# Computed mutations in a nanobody against an archaeal SNase-like nuclease

The target was an archaeal nuclease of the SNase-like family, possibly one domain of a longer protein. Staphylococcal nuclease, the family's namesake, cuts DNA and RNA. The binder was a nanobody of 124 residues, and both chains are numbered sequentially from their first residue as shown.

Target sequence: MKAQEPFALTALIALIGVSGCVQQTEPINELGLISYAVDGDTIRLSDGEYVRLIGINSTESGEKCFEEAKKHLASLVNNRLASMQSDEENRDKYGRLLRYVFVDDNFVNLELVESGNAFAFRFEPNTLYSGEFALAEEQARAAGKGCLWSKS

Starting design: QVQLVESGGGLVQAGGSLKVSCAASGRSSTFPAMAWFRQAPGKEREFVSGILGERRIKYADSVKGRFTISRDNTKNTVSLQMDSLKPEDTAVYYCAATRVPRNSLRPESSYSYWGQGTQVTVSS

Structure prediction before any mutation:
Amino acid sequence: MKAQEPFALTALIALIGVSGCVQQTEPINELGLISYAVDGDTIRLSDGEYVRLIGINSTESGEKCFEEAKKHLASLVNNRLASMQSDEENRDKYGRLLRYVFVDDNFVNLELVESGNAFAFRFEPNTLYSGEFALAEEQARAAGKGCLWSKS
Amino acid sequence: QVQLVESGGGLVQAGGSLKVSCAASGRSSTFPAMAWFRQAPGKEREFVSGILGERRIKYADSVKGRFTISRDNTKNTVSLQMDSLKPEDTAVYYCAATRVPRNSLRPESSYSYWGQGTQVTVSS
């Protein structure tokens, strides 16, 4: 009974997904096949789930940049396999998955802000990358990027 | 192009303190994860500390309680405050970063961008 092993992430608990210690483990990246962008901050997975991109807001339907934001997100994610990372909450109050989304070598949430197609949006407790999103928005605005920040 | 540039290295007596910093240059570059590694003469480069986002921080066991990593996203910088320094902390300290933090903060393979390093020497 004496296991001297600190990473005892013991194999005995493998059935519950324990792989050892504490878990100092990094967030588990889950996979999902994306069917299409619903709008500029929401996507639909092939299994029928909806994913709301954490930390950003796009414009609403009927607003000036709505279609451009939706088209931009679609170009990044439609029909692509994504890896996804959760923050503190798994789902919002409407039942959508809350995720950071990565396609190929692209951090989709961050890229939308960097390209001037979404605003940074801090919403507790899901704030893991809020500082990075805020910096990206400041840079995009200063550079006049995208529909949101280009002059017109 | 993006460059990571370390600063703040130097010579310090054992028991002293030193702060190293790393600035990322280049437009439109933000890094969800940044880390410090070090390499002592004749040794393999090893993880020192890493930070994911605003608040997920890891330290190597050998530095816990003595070193503090922090970042300033308004300047796209990461810093390592090193207190209670020991001769065995003598090494070249490297800043590392990635735009896609999918895995553990500890392996070198988690990072795509690296600085040239700054020397820290702790005399006895």

In the modelled complex, all three CDR loops and part of the framework faced the target. In CDR1, T30 hydrogen-bonded to target E114 and packed against L135 and A136, while P32 sat among F107, L110 and Y129. In CDR2, L52 packed on Y129, E54 paired with R122, R55 paired with D87 and E88, and R56 lay along L128. In CDR3, R99 formed a salt bridge with E114, V100 and P101 packed on F102, R102 hydrogen-bonded to the backbone of D104, and S104 rested on E26. Framework R71 paired with E132.

No binding was measured; structures and effects alike are a prediction model's output.

Each variant below was compared with the working design, meaning the best design up to that point.

## 1. S to I at position 28 and L to F at position 105

S28, in CDR1, made light contact with target E114 and Q139. L105, in CDR3, had no steady contact. The double variant was predicted to impair binding, so the starting design remained the working design. I28 held no steady contact, and F105 only brushed E26. One plausible reason is that a greasy isoleucine suits the polar surroundings of E114 and Q139 less well than serine, but the two mutations cannot be separated.

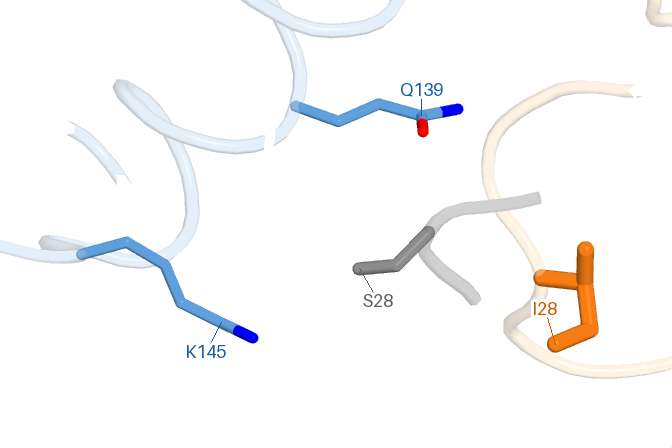
Close-up of S to I at position 28, with the old side chain in gray, the new one in orange and target residues Q139 and K145 in blue. These views use one predicted model apiece and draw its polar contacts as dashes; the text counts only contacts that most of the models share.

## 2. N to G at position 103

N103, in CDR3, lay lightly against target E26 and N29. Its replacement by glycine was expected to help, and the mutation was carried into the working design. G103 still made only light contact, now with E26 and P27. Since no strong contact was gained, the benefit may come from the smaller, more flexible glycine letting the loop settle more easily.

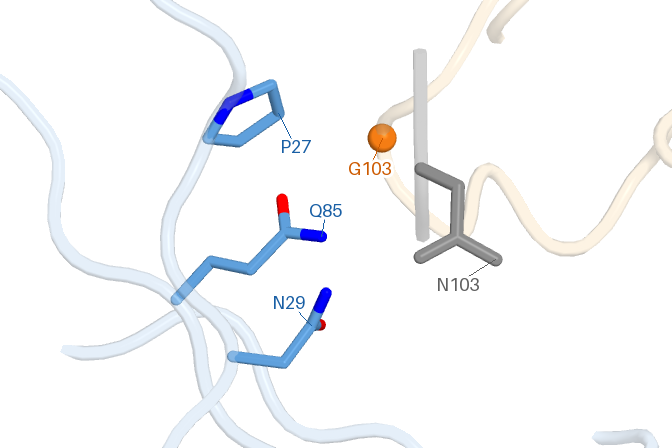
Close-up of N to G at position 103, with target residues P27, N29 and Q85.

## 3. R to L at position 56 and R to K at position 99

In CDR2, R56 packed on target L128; in CDR3, R99 formed a salt bridge with E114. With both changed, the variant was expected to be a much weaker binder, and the working design stood. L56 moved its packing to T25, while K99 kept the salt bridge with E114. The surviving charge pair does not account for so large a loss, and this variant alone cannot show which mutation was responsible.

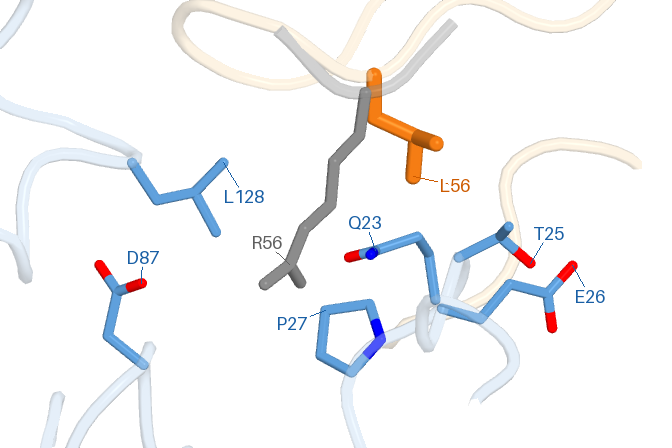
Close-up of R to L at position 56, with target residues Q23, T25, E26, P27, D87 and L128.

## 4. E to N at position 54

E54, in CDR2, formed a salt bridge with target R122, a hydrogen bond to the backbone of G131 and a backbone-to-backbone hydrogen bond with L128. The mutation was predicted to leave binding about the same, and it was not adopted. N54 kept only the backbone bond with L128, while neighboring L52 gained packing on L128. That new packing may have offset the lost charge pair.

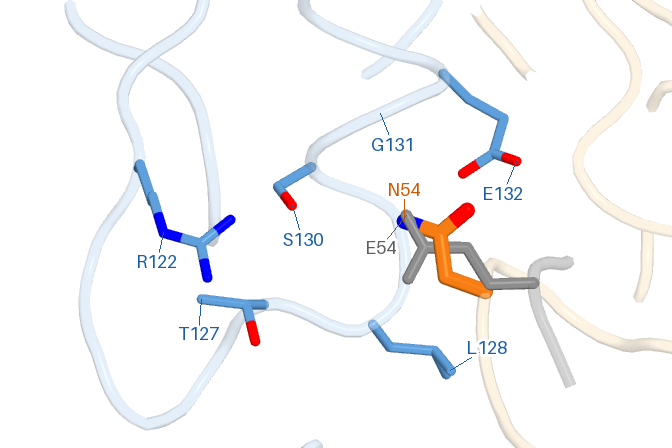
Close-up of E to N at position 54, with target residues R122, T127, L128, S130, G131 and E132.

## 5. P to T at position 101

P101, in CDR3, packed among target F102, F107 and Y129, and its backbone hydrogen-bonded to Q85. Threonine here was expected to hurt badly, so the working design was kept. The model did not settle on a reliable placement for T101, and its contacts cannot be described. The likely reason is that threonine, being more polar, is a poorer partner than proline for a cluster of aromatic rings.

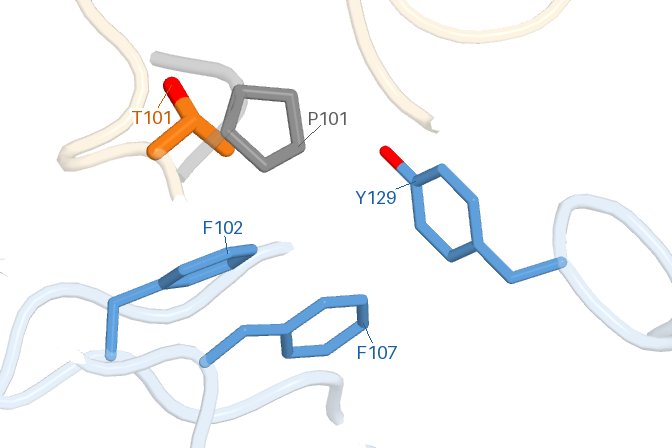
Close-up of P to T at position 101, with target residues F102, F107 and Y129.

## 6. R to G at position 56

This variant returned to R56, which packed on target L128, and removed the side chain altogether. It was predicted to improve binding and became the working design, now carrying G56 as well as G103. G56 had no steady contact with the target, so the gain did not come from new contacts there. Perhaps the long, charged arginine was poorly suited to lying against nonpolar L128.

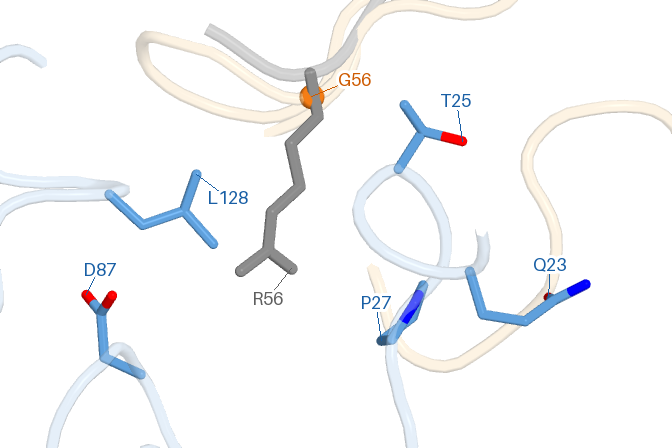
Close-up of R to G at position 56, with target residues Q23, T25, P27, D87 and L128.

## 7. S to G at position 29 and R to L at position 102

S29, in CDR1, lightly touched target L135 and Q139. R102, in CDR3, did more: its backbone hydrogen-bonded to N29, and its side chain packed on S83 and F102 and hydrogen-bonded to the backbone of D104. The pair was expected to make no real difference, and the working design stayed as it was. L102 kept the backbone bond to N29 and the packing on F102, but lost the other contacts; framework N73 also lost its hydrogen bond to E132. Leucine's nonpolar packing on F102 may have compensated for the missing polar contacts.

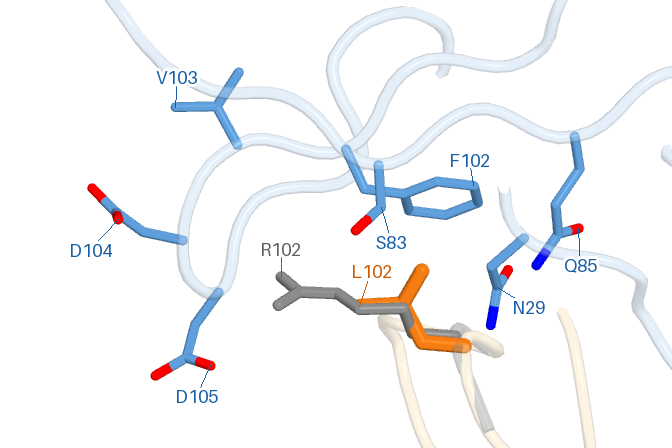
Close-up of R to L at position 102, with target residues N29, S83, Q85, F102, V103, D104 and D105.

## 8. G to A at position 56

G56 had no steady contact with the target. Adding a single methyl group was predicted to impair binding, and glycine was retained. A56 made slight contact with target L128, which evidently did not pay for the change. The loop may need glycine's flexibility here, or simply its lack of bulk.

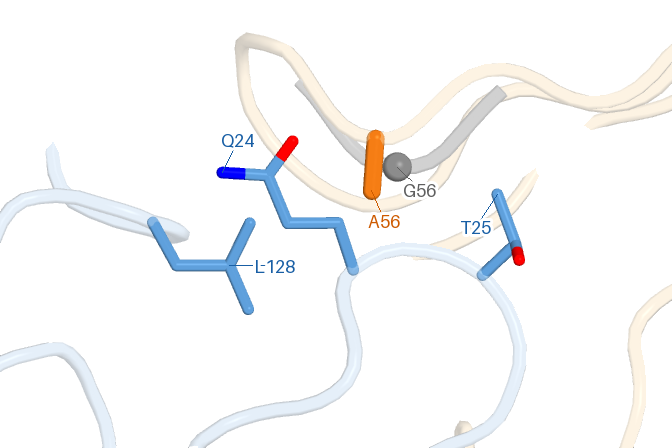
Close-up of G to A at position 56, with target residues Q24, T25 and L128.

## 9. S to R at position 29 and G to D at position 103

S29 lightly touched target L135 and Q139, and G103 lightly touched P27. The double variant was expected to be a weaker binder, leaving the working design in place. R29 made only light contact with E114 and Q139, D103 had no steady contact, and R55 gained a hydrogen bond to T127. These contacts do not explain the loss, nor do they show which mutation caused it.

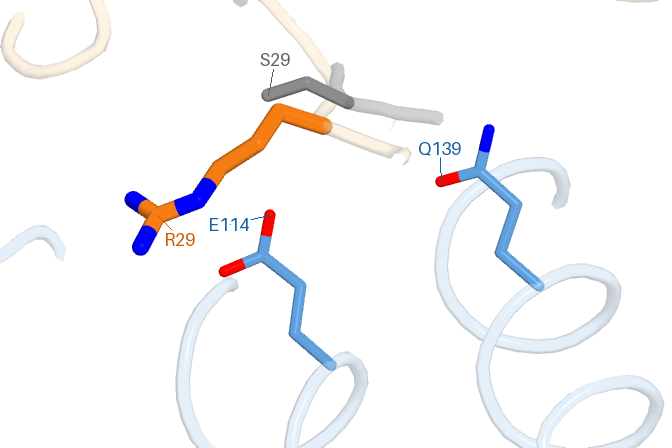
Close-up of S to R at position 29, with target residues E114 and Q139.

## 10. R to E at position 55 and K to I at position 58

Both positions are in CDR2. R55 formed salt bridges with target D87 and E88 and packed on L128; K58 paired with E26 and packed against it. Together the mutations were predicted to impair binding, and neither was kept. E55 was left with a backbone hydrogen bond to Q23, and I58 with packing on E26. Nearby, E54 lost its salt bridge with R122 and came close to the like-charged E132. The probable cause is the loss of two positive charges facing an acidic surface, though their shares are unknown.

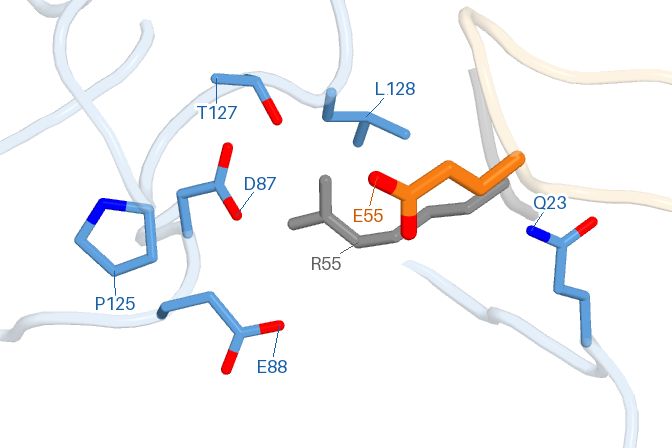
Close-up of R to E at position 55, with target residues Q23, D87, E88, P125, T127 and L128.

## 11. P to M at position 32

P32, in CDR1, packed on target F107, L110 and Y129. Methionine in its place was expected to hurt binding severely, so proline stayed. M32 touched the same three residues and E132 too, while P101 lost its packing on F107 and N73 its hydrogen bond to E132. Contact at position 32 itself was therefore not what went missing; the longer, more flexible methionine may have fitted less neatly than compact proline.

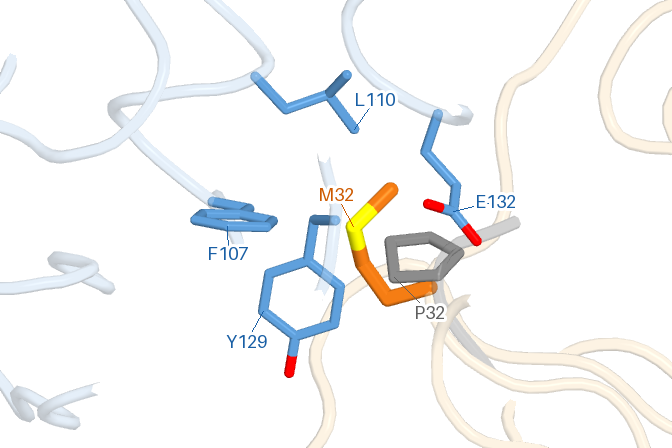
Close-up of P to M at position 32, with target residues F107, L110, Y129 and E132.

## 12. T to I at position 30 and P to E at position 107

In the working design, T30 of CDR1 packed on target E132, and P107 of CDR3 had no steady contact. The double variant was expected to be a stronger binder, and both mutations entered the working design. I30 packed on L110, E132, L135, A136 and Q139, whereas E107 still touched nothing steadily. A larger nonpolar side chain facing L110, L135 and A136 is the likeliest source of the gain, but the contribution of E107 was not isolated.

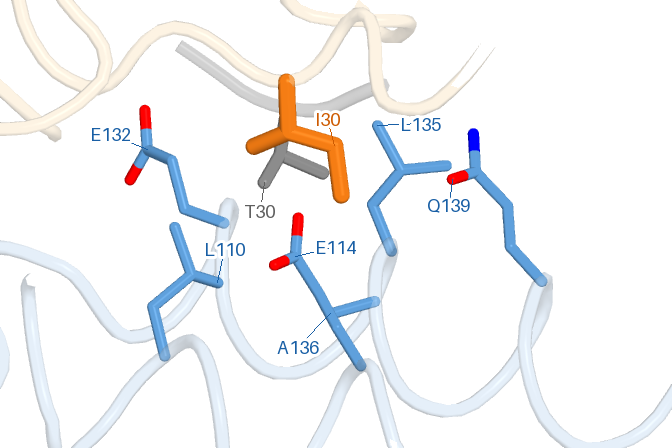
Close-up of T to I at position 30, with target residues L110, E114, E132, L135, A136 and Q139.

## 13. G to Y at position 53

G53, in CDR2, made light contact with target L128, Y129 and E132. Tyrosine was predicted to impair binding greatly, and the working design was unchanged. No dependable position emerged for Y53, so its contacts remain unknown. A bulky ring was probably hard to fit where glycine already lay beside the target.

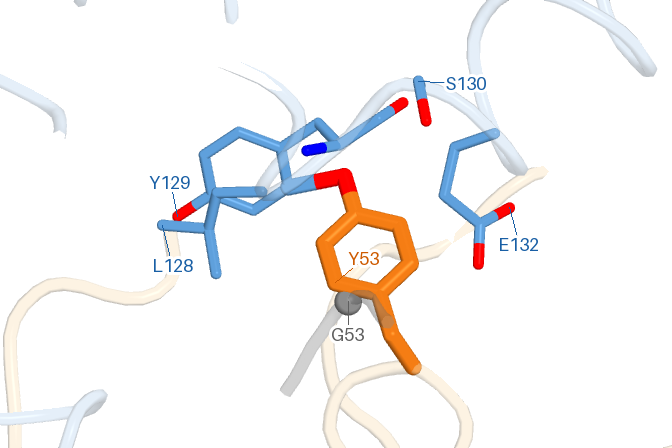
Close-up of G to Y at position 53, with target residues L128, Y129, S130 and E132.

## 14. R to K at position 99

Here the R99 mutation was tried alone, at the CDR3 residue that paired with target E114. It was expected to hurt, and arginine was kept. K99 preserved the salt bridge, so positive charge alone was not enough; arginine's larger head group, with more hydrogen-bonding capacity, may suit E114 better. This mutation could therefore explain part of the large loss seen when it was combined with R to L at position 56.

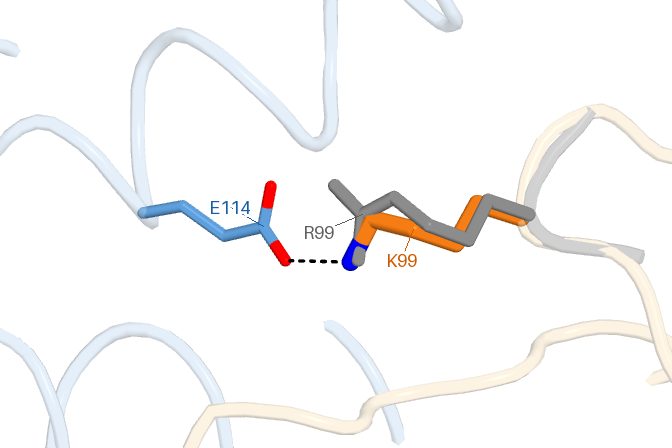
Close-up of R to K at position 99, with target residue E114.

## 15. E to I at position 54 and R to Y at position 99

E54 still held its salt bridge with target R122 and its hydrogen bonds at L128 and G131, and R99 its salt bridge with E114. Replacing both was predicted to make a far weaker binder, and the working design was retained. Neither new side chain could be placed with confidence. Losing the positive charge opposite E114 probably contributed, while the share due to I54 is unclear.

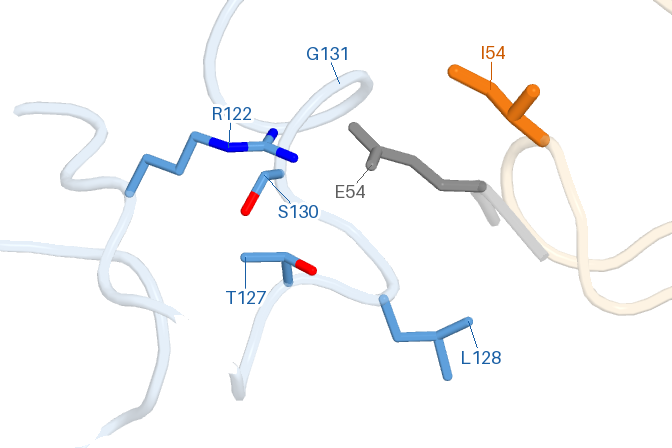
Close-up of E to I at position 54, with the variant laid onto the earlier design's pose and target residues R122, T127, L128, S130 and G131.

## 16. F to M at position 31

F31, in CDR1, only grazed target E132. Methionine was expected to leave binding essentially unchanged, and it was not adopted. M31 grazed E132 in the same way. Elsewhere, E54 gained packing on L128, while P101 lost F107 and R102 lost its packing on F102 and its backbone bond to Q85. Such light contact at position 31 may be why the swap mattered little.

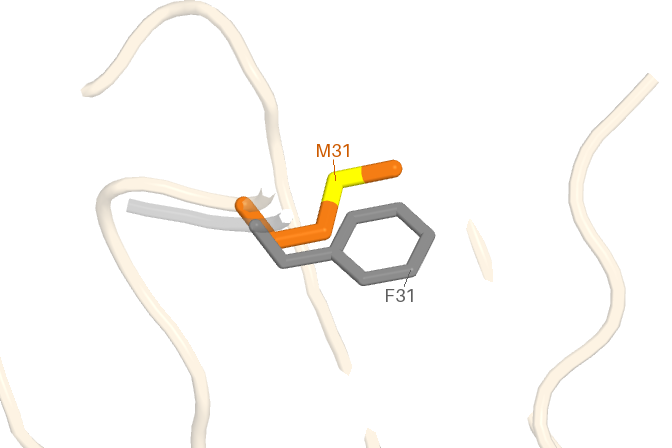
Close-up of F to M at position 31, where no target residue lies close enough to be drawn.

## The final design

The best design overall was the one reached with I30 and E107. It differs from the start by four mutations: T to I at position 30, R to G at position 56, N to G at position 103 and P to E at position 107. It was predicted to be a far stronger binder than the starting design, with a confidently modelled interface.

Final design: QVQLVESGGGLVQAGGSLKVSCAASGRSSIFPAMAWFRQAPGKEREFVSGILGERGIKYADSVKGRFTISRDNTKNTVSLQMDSLKPEDTAVYYCAATRVPRGSLREESSYSYWGQGTQVTVSS

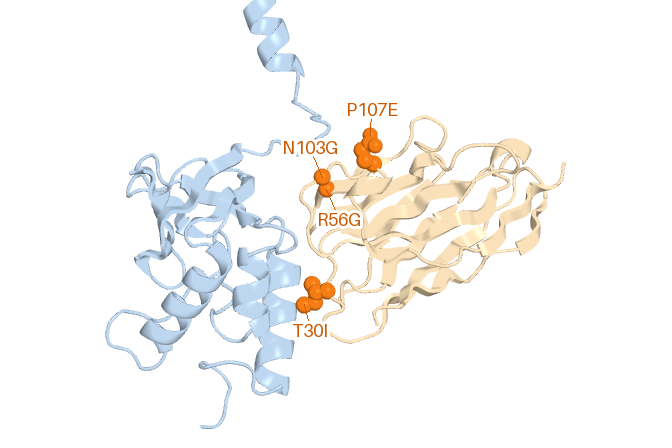
The whole final complex, with the target in pale blue, the binder in pale orange and the side chains that differ from the start as orange spheres.

## What this target wants from a binder

The predictions favor nonpolar side chains at two patches. Position 30 faces target L110, L135 and A136, where isoleucine appeared in a better design, though alongside a second mutation. Positions 32 and 101 meet F107 and Y129, with F102 also beside position 101; proline was favored at both, over methionine and threonine respectively.

Around these patches the target is largely acidic and calls for positive charge. Arginine at position 99 was favored over lysine opposite E114. R55, facing D87 and E88, and K58, facing E26, also look worth keeping, although they were only tested together. R71, opposite E132, was never varied. E54 pairs with the target's R122, yet asparagine was predicted to do about as well.

Glycine was favored at positions 56 and 103, although the evidence against aspartate at 103 came from a double variant. Glycine was also strongly preferred to tyrosine at position 53. What the predictions advise against is bulk at position 53, any side chain yet tried at position 56, and loss of the positive charge facing the acidic residues.